User: The target is eL30, an archaeal protein of the large ribosomal subunit.

Target sequence: MAYEVREEAVTLENEIKNVLKSGKVVLGTRQTLKLLKLGKLKVVVMAKTAPPDVVSDVNYYAKLSNVPVLVFSGNSYDLGLLCGKPFPVTLLGVIDLGESRLLELVKGEEEGGK

Starting minibinder: SGSDDEEEFKERLRRAFRNKDFSELREILLMSGKYEAQVRFILRIAKEVFPDEKEFVRIALRVRRLLAKRNLRIAKKFLRVLKEVAKEQ

The predicted pose of the binder on its target:
Amino acid sequence: MAYEVREEAVTLENEIKNVLKSGKVVLGTRQTLKLLKLGKLKVVVMAKTAPPDVVSDVNYYAKLSNVPVLVFSGNSYDLGLLCGKPFPVTLLGVIDLGESRLLELVKGEEEGGK
Amino acid sequence: SGSDDEEEFKERLRRAFRNKDFSELREILLMSGKYEAQVRFILRIAKEVFPDEKEFVRIALRVRRLLAKRNLRIAKKFLRVLKEVAKEQ
């Protein structure tokens, strides 16, 4: 009898946890935008409730750097808790993915954008 | 160093408590108050702003009352955490 491995679906929450554990990230709006402008990020994760001026800046600089943006379905307090922080986090910048499969989620997000 | 969102949030909270901006505090807690760790963080900042225990408790209970009008579950959690923070030395 062969075991069927139940592959858990690749979810944004799980892959954020994976990148926090095995990769390199920056937390916070100012540092994430700084590194995005310098072309040092692989992915940006943005809370759904990010202020309009932050959304505008992220989208502009991410397009210039060909960096995918993933929108987290919760607010910044939800994202902060997911990052193990007792304060809100609006932006999460990914420097090194480690073992995270975050980039596999990009195709689903980009289809929504067309 | 910590997150720049952390320092900005701390200053936002200090300002809101100093100015007794209960509407701002309510909106923050309606979004964060389902998480005990975040409620505790907020109440510790309140204790910094109001080092007198009687004033701290009075301000916190006023916030709790405003929360209860909008979300009783969050207000109950807020009260539970308030009791813990009020006992801290």

What is the site like?

Expert: On the target, Gly28 leads into a helix beginning with Thr29, Arg30 and Gln31. Nearby, Tyr77, Leu81 and the Pro86–Phe87–Pro88 loop offer a largely nonpolar surface, edged by Asn75 and Asp78. All structures and binding effects here, however believable, are computed rather than measured.

User: Each binder mutant is compared with the template, the best design so far. How about leucine in place of Asp5, which hydrogen-bonds to the target's Thr29 and Thr90, with arginine in place of Glu6, which touches its Phe87?

Expert: This mutant severely underperforms in silico, and no reliable pose emerges. Lost hydrogen bonds or added positive charge near the target's Arg30 could be responsible.

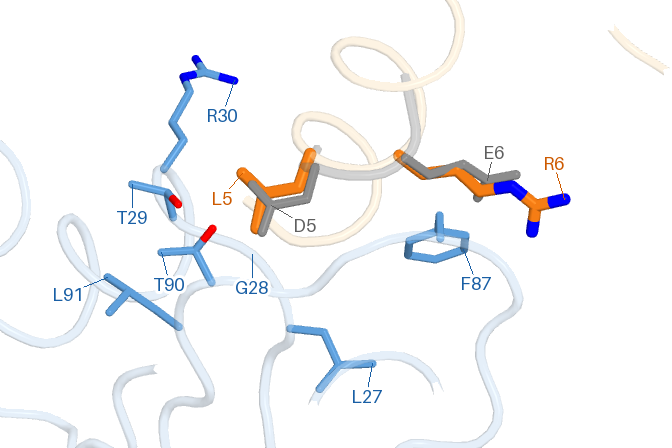
Leucine in place of Asp5 and arginine in place of Glu6, overlaid on the earlier pose near target Thr29, Arg30, Phe87 and Thr90, with old side chains gray, new ones orange and target residues blue. These views use one predicted model apiece and draw its polar contacts as dashes; the text goes by what most predictions agree on, which may be fewer bonds.

User: And methionine in place of Phe41, which rests on the target's Pro86 and Phe87?

Expert: It ranks worse. Methionine reaches both residues, but a flat ring may fit them better than a flexible chain.

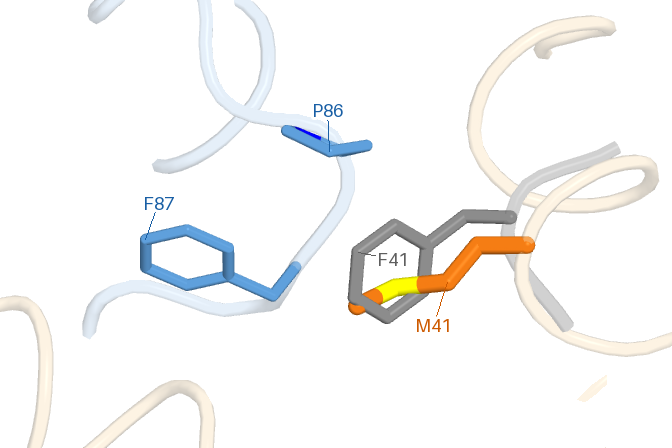
Methionine in place of Phe41, beside target Pro86 and Phe87.

User: Ser3 touches the target's Phe87, while Asp4 hydrogen-bonds to its backbone from Thr29 to Gln31. What about tryptophan in place of Ser3 and phenylalanine in place of Asp4?

Expert: The modelled interaction gets weaker. Neither ring finds a lasting contact, and binder Asp5 loses hydrogen bonds too. Aspartate suits the exposed backbone NH groups at a helix start, which phenylalanine cannot cap.

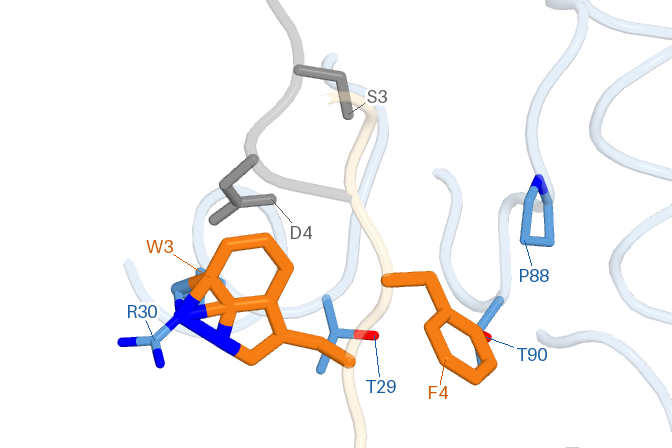
Tryptophan in place of Ser3 and phenylalanine in place of Asp4, with the old binder overlaid on the new pose near target Thr29 and Arg30.

User: What about just asparagine in place of Ser3?

Expert: The ranking hardly moves. Asparagine keeps the contact with the target's Phe87 and hydrogen-bonds to its Leu27 backbone, for no evident gain.

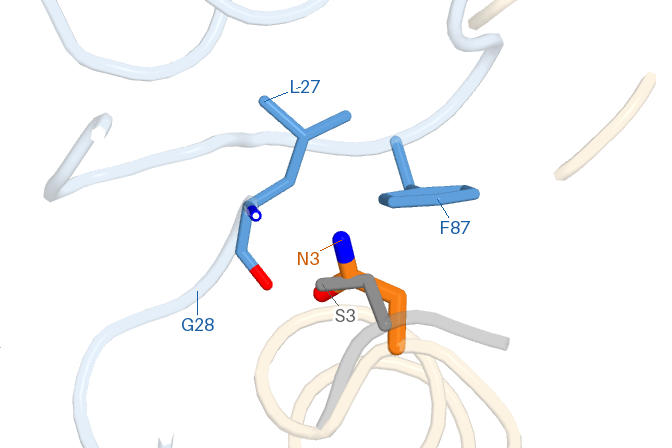
Asparagine in place of Ser3, near target Leu27 and Phe87.

User: Back at the target's Pro86 and Phe87, what does leucine in place of Phe41 do?

Expert: It is predicted to be harmful. Leucine touches only Pro86, and binder Asp4 loses some contacts. The smaller side chain probably covers the loop less well.

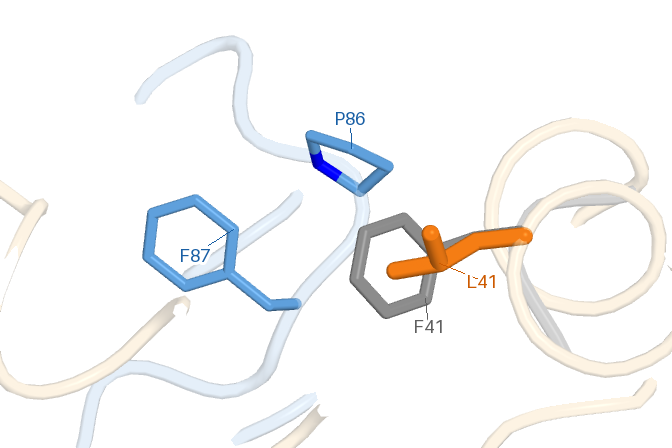
Leucine in place of Phe41, beside target Pro86 and Phe87.

User: Consider threonine in place of the hydrogen-bonding Asp5, plus tyrosine in place of Phe9, which lies against the target's Tyr77, Phe87 and Pro88.

Expert: Together they are predicted to be harmless. Threonine loses the aspartate's bonds, but tyrosine adds the target's Pro86, and binder Glu8 pairs with target Arg30. Gains may offset losses.

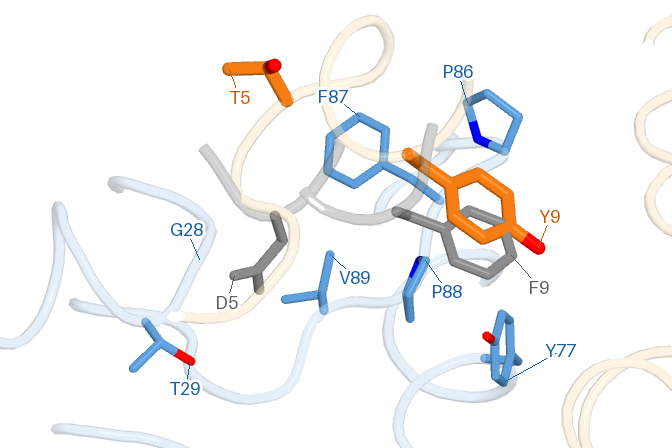
Threonine in place of Asp5 and tyrosine in place of Phe9, near target Thr29, Tyr77 and Pro86 to Pro88.

User: And arginine in place of Asp4, which caps the target's helix?

Expert: That underperforms in silico. The cap disappears, binder Asp5 loses bonds, and the arginine sits against the target's Arg30, where like charges presumably repel.

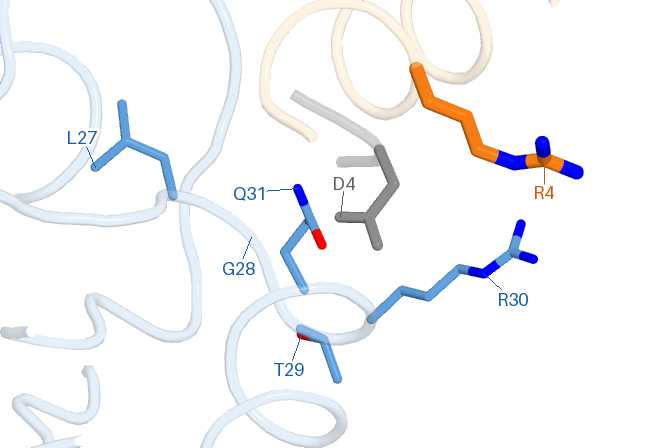
Arginine in place of Asp4, near target Thr29, Arg30 and Gln31.

User: What about serine in place of that same Asp4, with arginine in place of Ile28, which touches the target's Tyr77?

Expert: The mutant ranks far worse and has no dependable pose. Weaker capping or a charge in a nonpolar patch could each explain it.

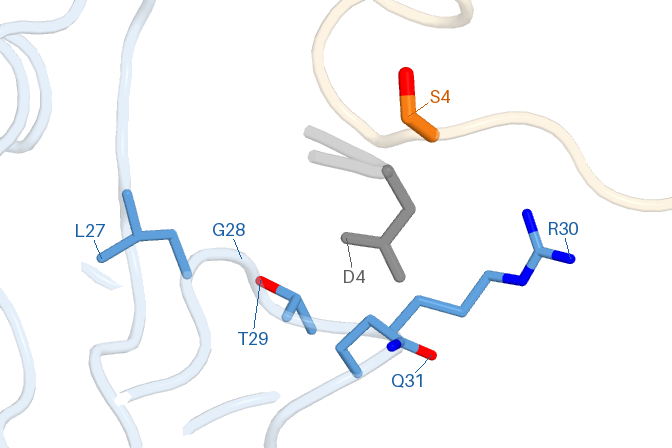
Serine in place of Asp4, near target Thr29, Arg30 and Gln31.

User: Gln38 touches the target's Tyr77 and Pro86 and hydrogen-bonds to the Tyr77 backbone. How does methionine in place of Gln38 fare?

Expert: It outperforms the template in silico and replaces it. The hydrogen bond goes, but methionine adds the target's Leu81 and Phe87 to its contacts. These greasy surroundings apparently suit a nonpolar chain better than an amide.

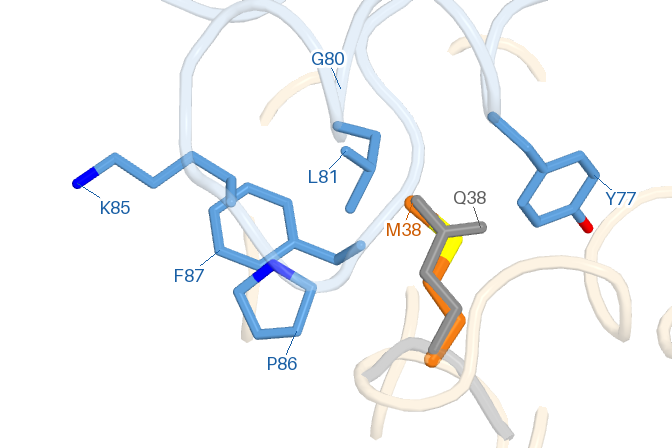
Methionine in place of Gln38, among target Tyr77, Leu81, Pro86 and Phe87.

User: What about leucine in place of Phe9, at the target's aromatic patch, with proline in place of Ala37, which grazes its Pro86?

Expert: The predicted harm is large, and the pose is uncertain. Leucine removes a well-placed ring, while proline may distort the binder's third helix.

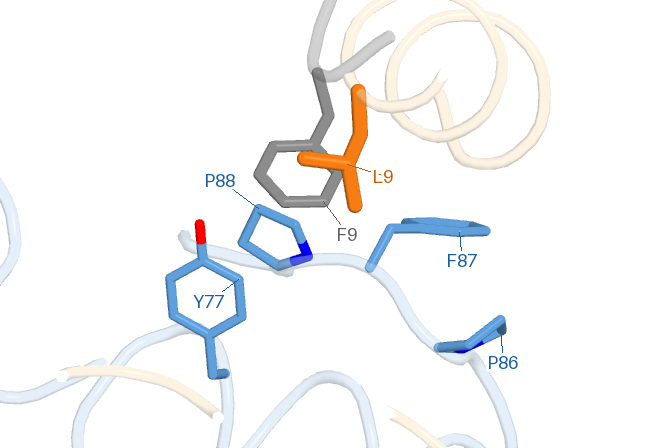
Leucine in place of Phe9, near target Tyr77, Phe87 and Pro88.

User: And tyrosine in place of the capping Asp4, with aspartate in place of Glu8, which has no stable target contact?

Expert: The modelled interaction weakens. Asp8 forms a salt bridge with the target's Arg30, but tyrosine finds no steady partner. The bridge seemingly cannot replace the cap.

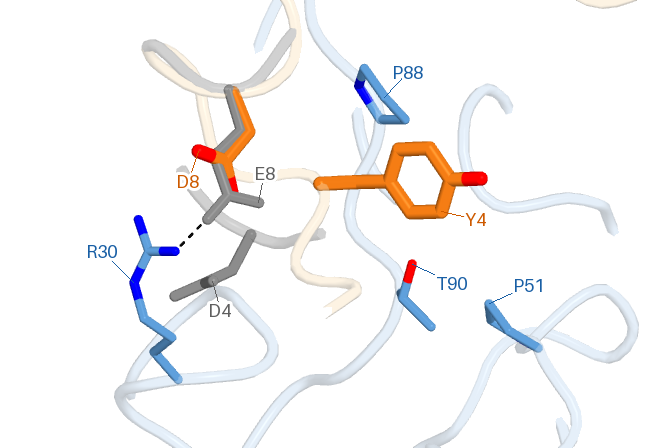
Tyrosine in place of Asp4 and aspartate in place of Glu8, with the old binder overlaid on the new pose near target Arg30.

User: Met31 leans on the target's Tyr77. What happens with asparagine in place of Met31?

Expert: It ranks about level, so the template stays. Asn31 still touches Tyr77, and its backbone hydrogen-bonds to the target's Asn75. A long nonpolar chain seems unnecessary here.

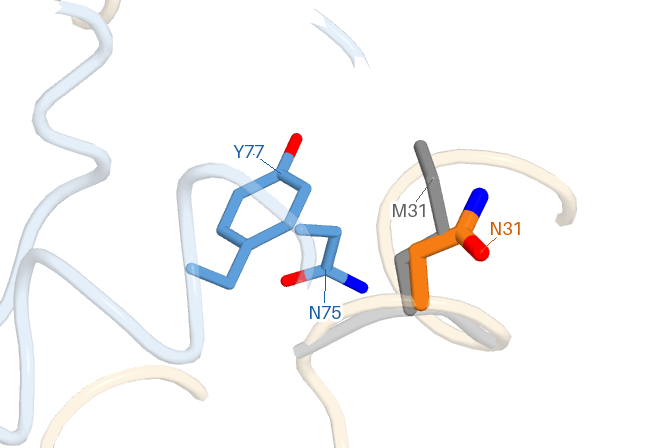
Asparagine in place of Met31, beside target Asn75 and Tyr77.

User: Tyr35 hydrogen-bonds to the target's Asp78 and touches its Leu81. What about phenylalanine in place of Tyr35, with threonine in place of Ile28, next to target Tyr77?

Expert: The modelled interaction gets much weaker. Threonine still meets Tyr77, but phenylalanine loses hold of the target, and binder Lys34 loses its salt bridge to Asp78. Either substitution might have shifted this edge of the interface.

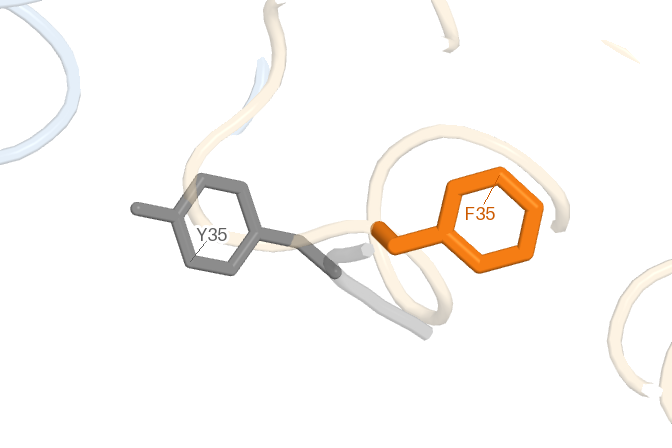
Phenylalanine in place of Tyr35, with the old binder overlaid on the new pose and no target residue close enough to draw.

User: Phe9 and Ile28 both touch the target's Tyr77. What about leucine in place of Phe9 and tyrosine in place of Ile28?

Expert: This ranks far worse, without a trustworthy pose. Both mutants carrying Leu9 fare badly, hinting that the ring matters, though Tyr28 could also crowd the site.

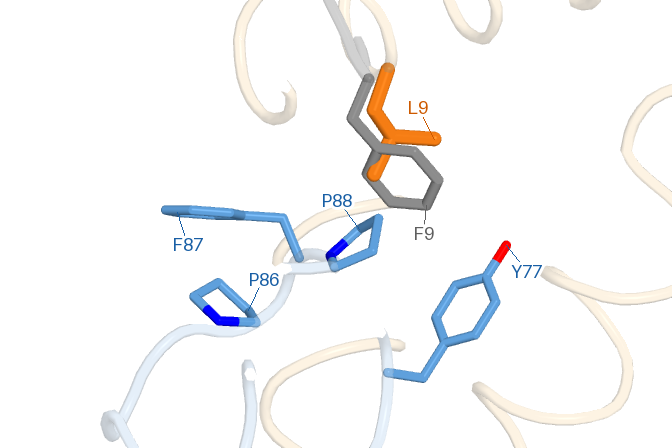
Leucine in place of Phe9, beside target Tyr77 and Pro86 to Pro88.

User: And alanine in place of Ser32, against the target's Tyr77, with serine in place of Tyr35, the partner of its Asp78?

Expert: The pair is predicted to be helpful and becomes the template. Alanine keeps the Tyr77 contact, serine merely brushes the target's Leu81, and binder Met38 now reaches target Gly80. Smaller side chains may allow closer seating; at least here, Tyr35's hydrogen bond is dispensable.

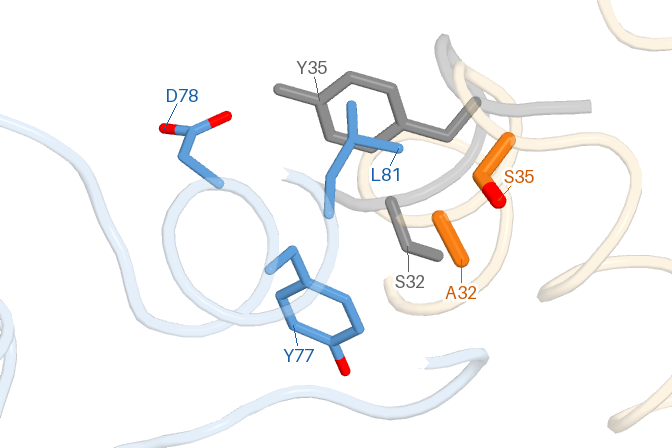
Alanine in place of Ser32 and serine in place of Tyr35, near target Tyr77, Asp78 and Leu81.

User: What about threonine in place of that Ser35, with leucine in place of Phe41, now touching only the target's Pro86?

Expert: It underperforms in silico. Both new residues only skim the target, and binder Met38 loses target Gly80 and Leu81. Leu41 ranks worse alone too, making it the likelier cause.

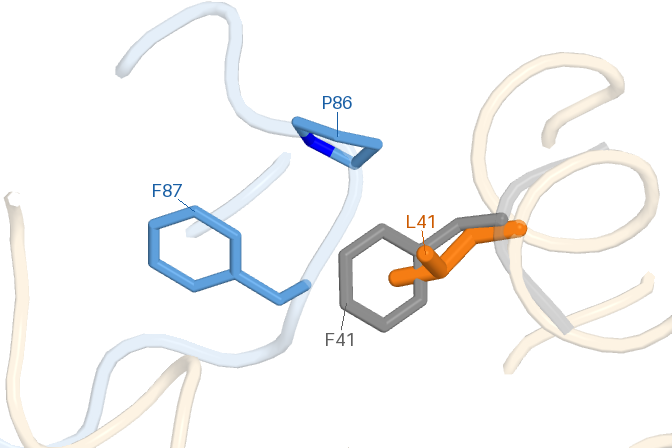
Leucine in place of Phe41, near target Pro86 and Phe87.

User: Ala37 and Phe41 both sit on the target's Pro86. How do tyrosine in place of Ala37 and tryptophan in place of Phe41 fare?

Expert: They rank much worse. Both rings touch Pro86, but binder Ser3 and Arg12 lose hydrogen bonds to the target's Leu27 and Tyr77. The bulk may lever the first helix out of position.

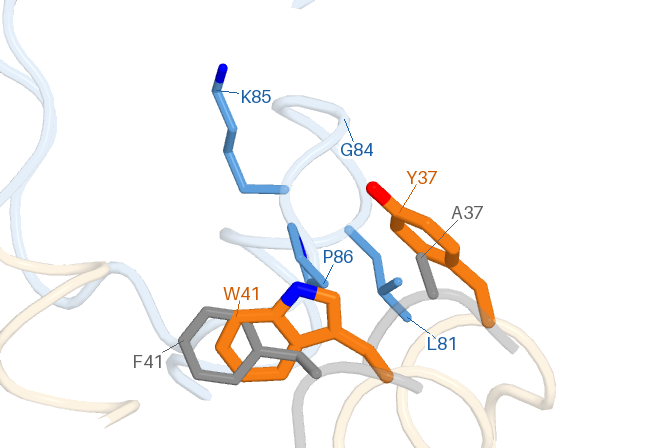
Tyrosine in place of Ala37 and tryptophan in place of Phe41, near target Leu81, Lys85 and Pro86.

User: Gly2 scarcely reaches the target's Gln31. What about tryptophan in place of Gly2, with asparagine in place of the binder's Met31, on target Tyr77?

Expert: The modelled interaction gets stronger, and this becomes the template. Tryptophan lies against the target's Gln31, while asparagine keeps Tyr77 and hydrogen-bonds to Asn75. Asn31 alone is neutral on an earlier template, which suggests, without proving, that tryptophan's added surface helps.

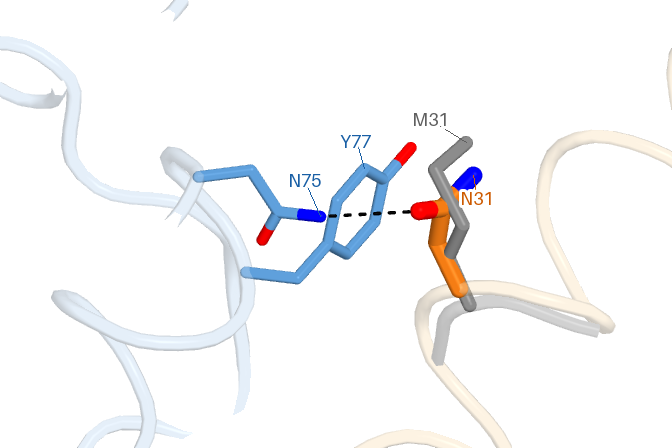
Asparagine in place of Met31, near target Asn75 and Tyr77.

User: And valine in place of Ala32, on the target's Tyr77, with asparagine in place of Phe41, on its Pro86?

Expert: The mutant underperforms badly in silico, with no convincing pose. Branched valine may crowd Tyr77, and asparagine gives up nonpolar cover for the proline.

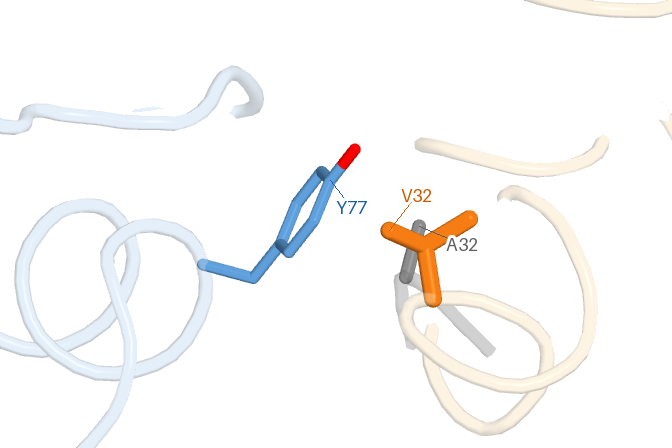
Valine in place of Ala32, beside target Tyr77.

User: Which design is best overall?

Expert: The one carrying Trp2, Asn31, Ala32, Ser35 and Met38. It ranks far better than the start, and its interface is confidently predicted.

Final sequence: SWSDDEEEFKERLRRAFRNKDFSELREILLNAGKSEAMVRFILRIAKEVFPDEKEFVRIALRVRRLLAKRNLRIAKKFLRVLKEVAKEQ

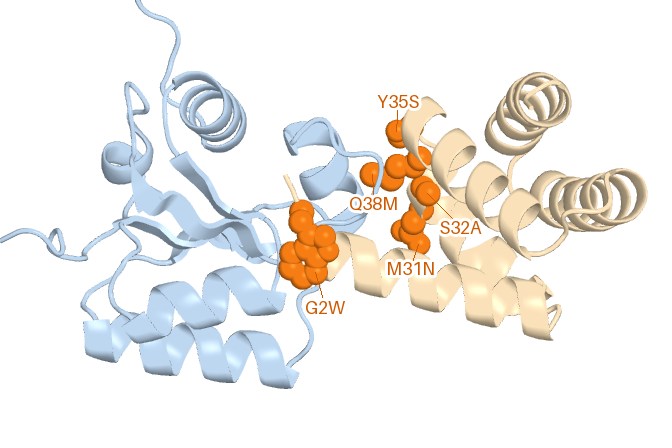
The final complex, with the target pale blue, the binder pale orange and side chains that differ from the start as orange spheres.

User: So what does this target want from a binder?

Expert: The predictions favor aspartate at binder position 4, capping the target's Thr29–Gln31 backbone, supported by a polar residue at 5. Against the target's Tyr77 and Pro86–Pro88 loop, they favor an aromatic ring at binder position 9, isoleucine at 28, methionine at 38 and phenylalanine at 41. Small residues at 32 and 35, and tryptophan at 2 with asparagine at 31, are supported as pairs. Around the edge, binder Lys34 pairs with target Asp78, and binder Arg12 bonds to target Tyr77.

They argue against positive charge facing the target's Arg30, rings at binder position 4, and added bulk over target Pro86. Every mutant replacing the binder's Asp4, Ile28 or Phe41 ranks worse, although Ile28 is never changed alone.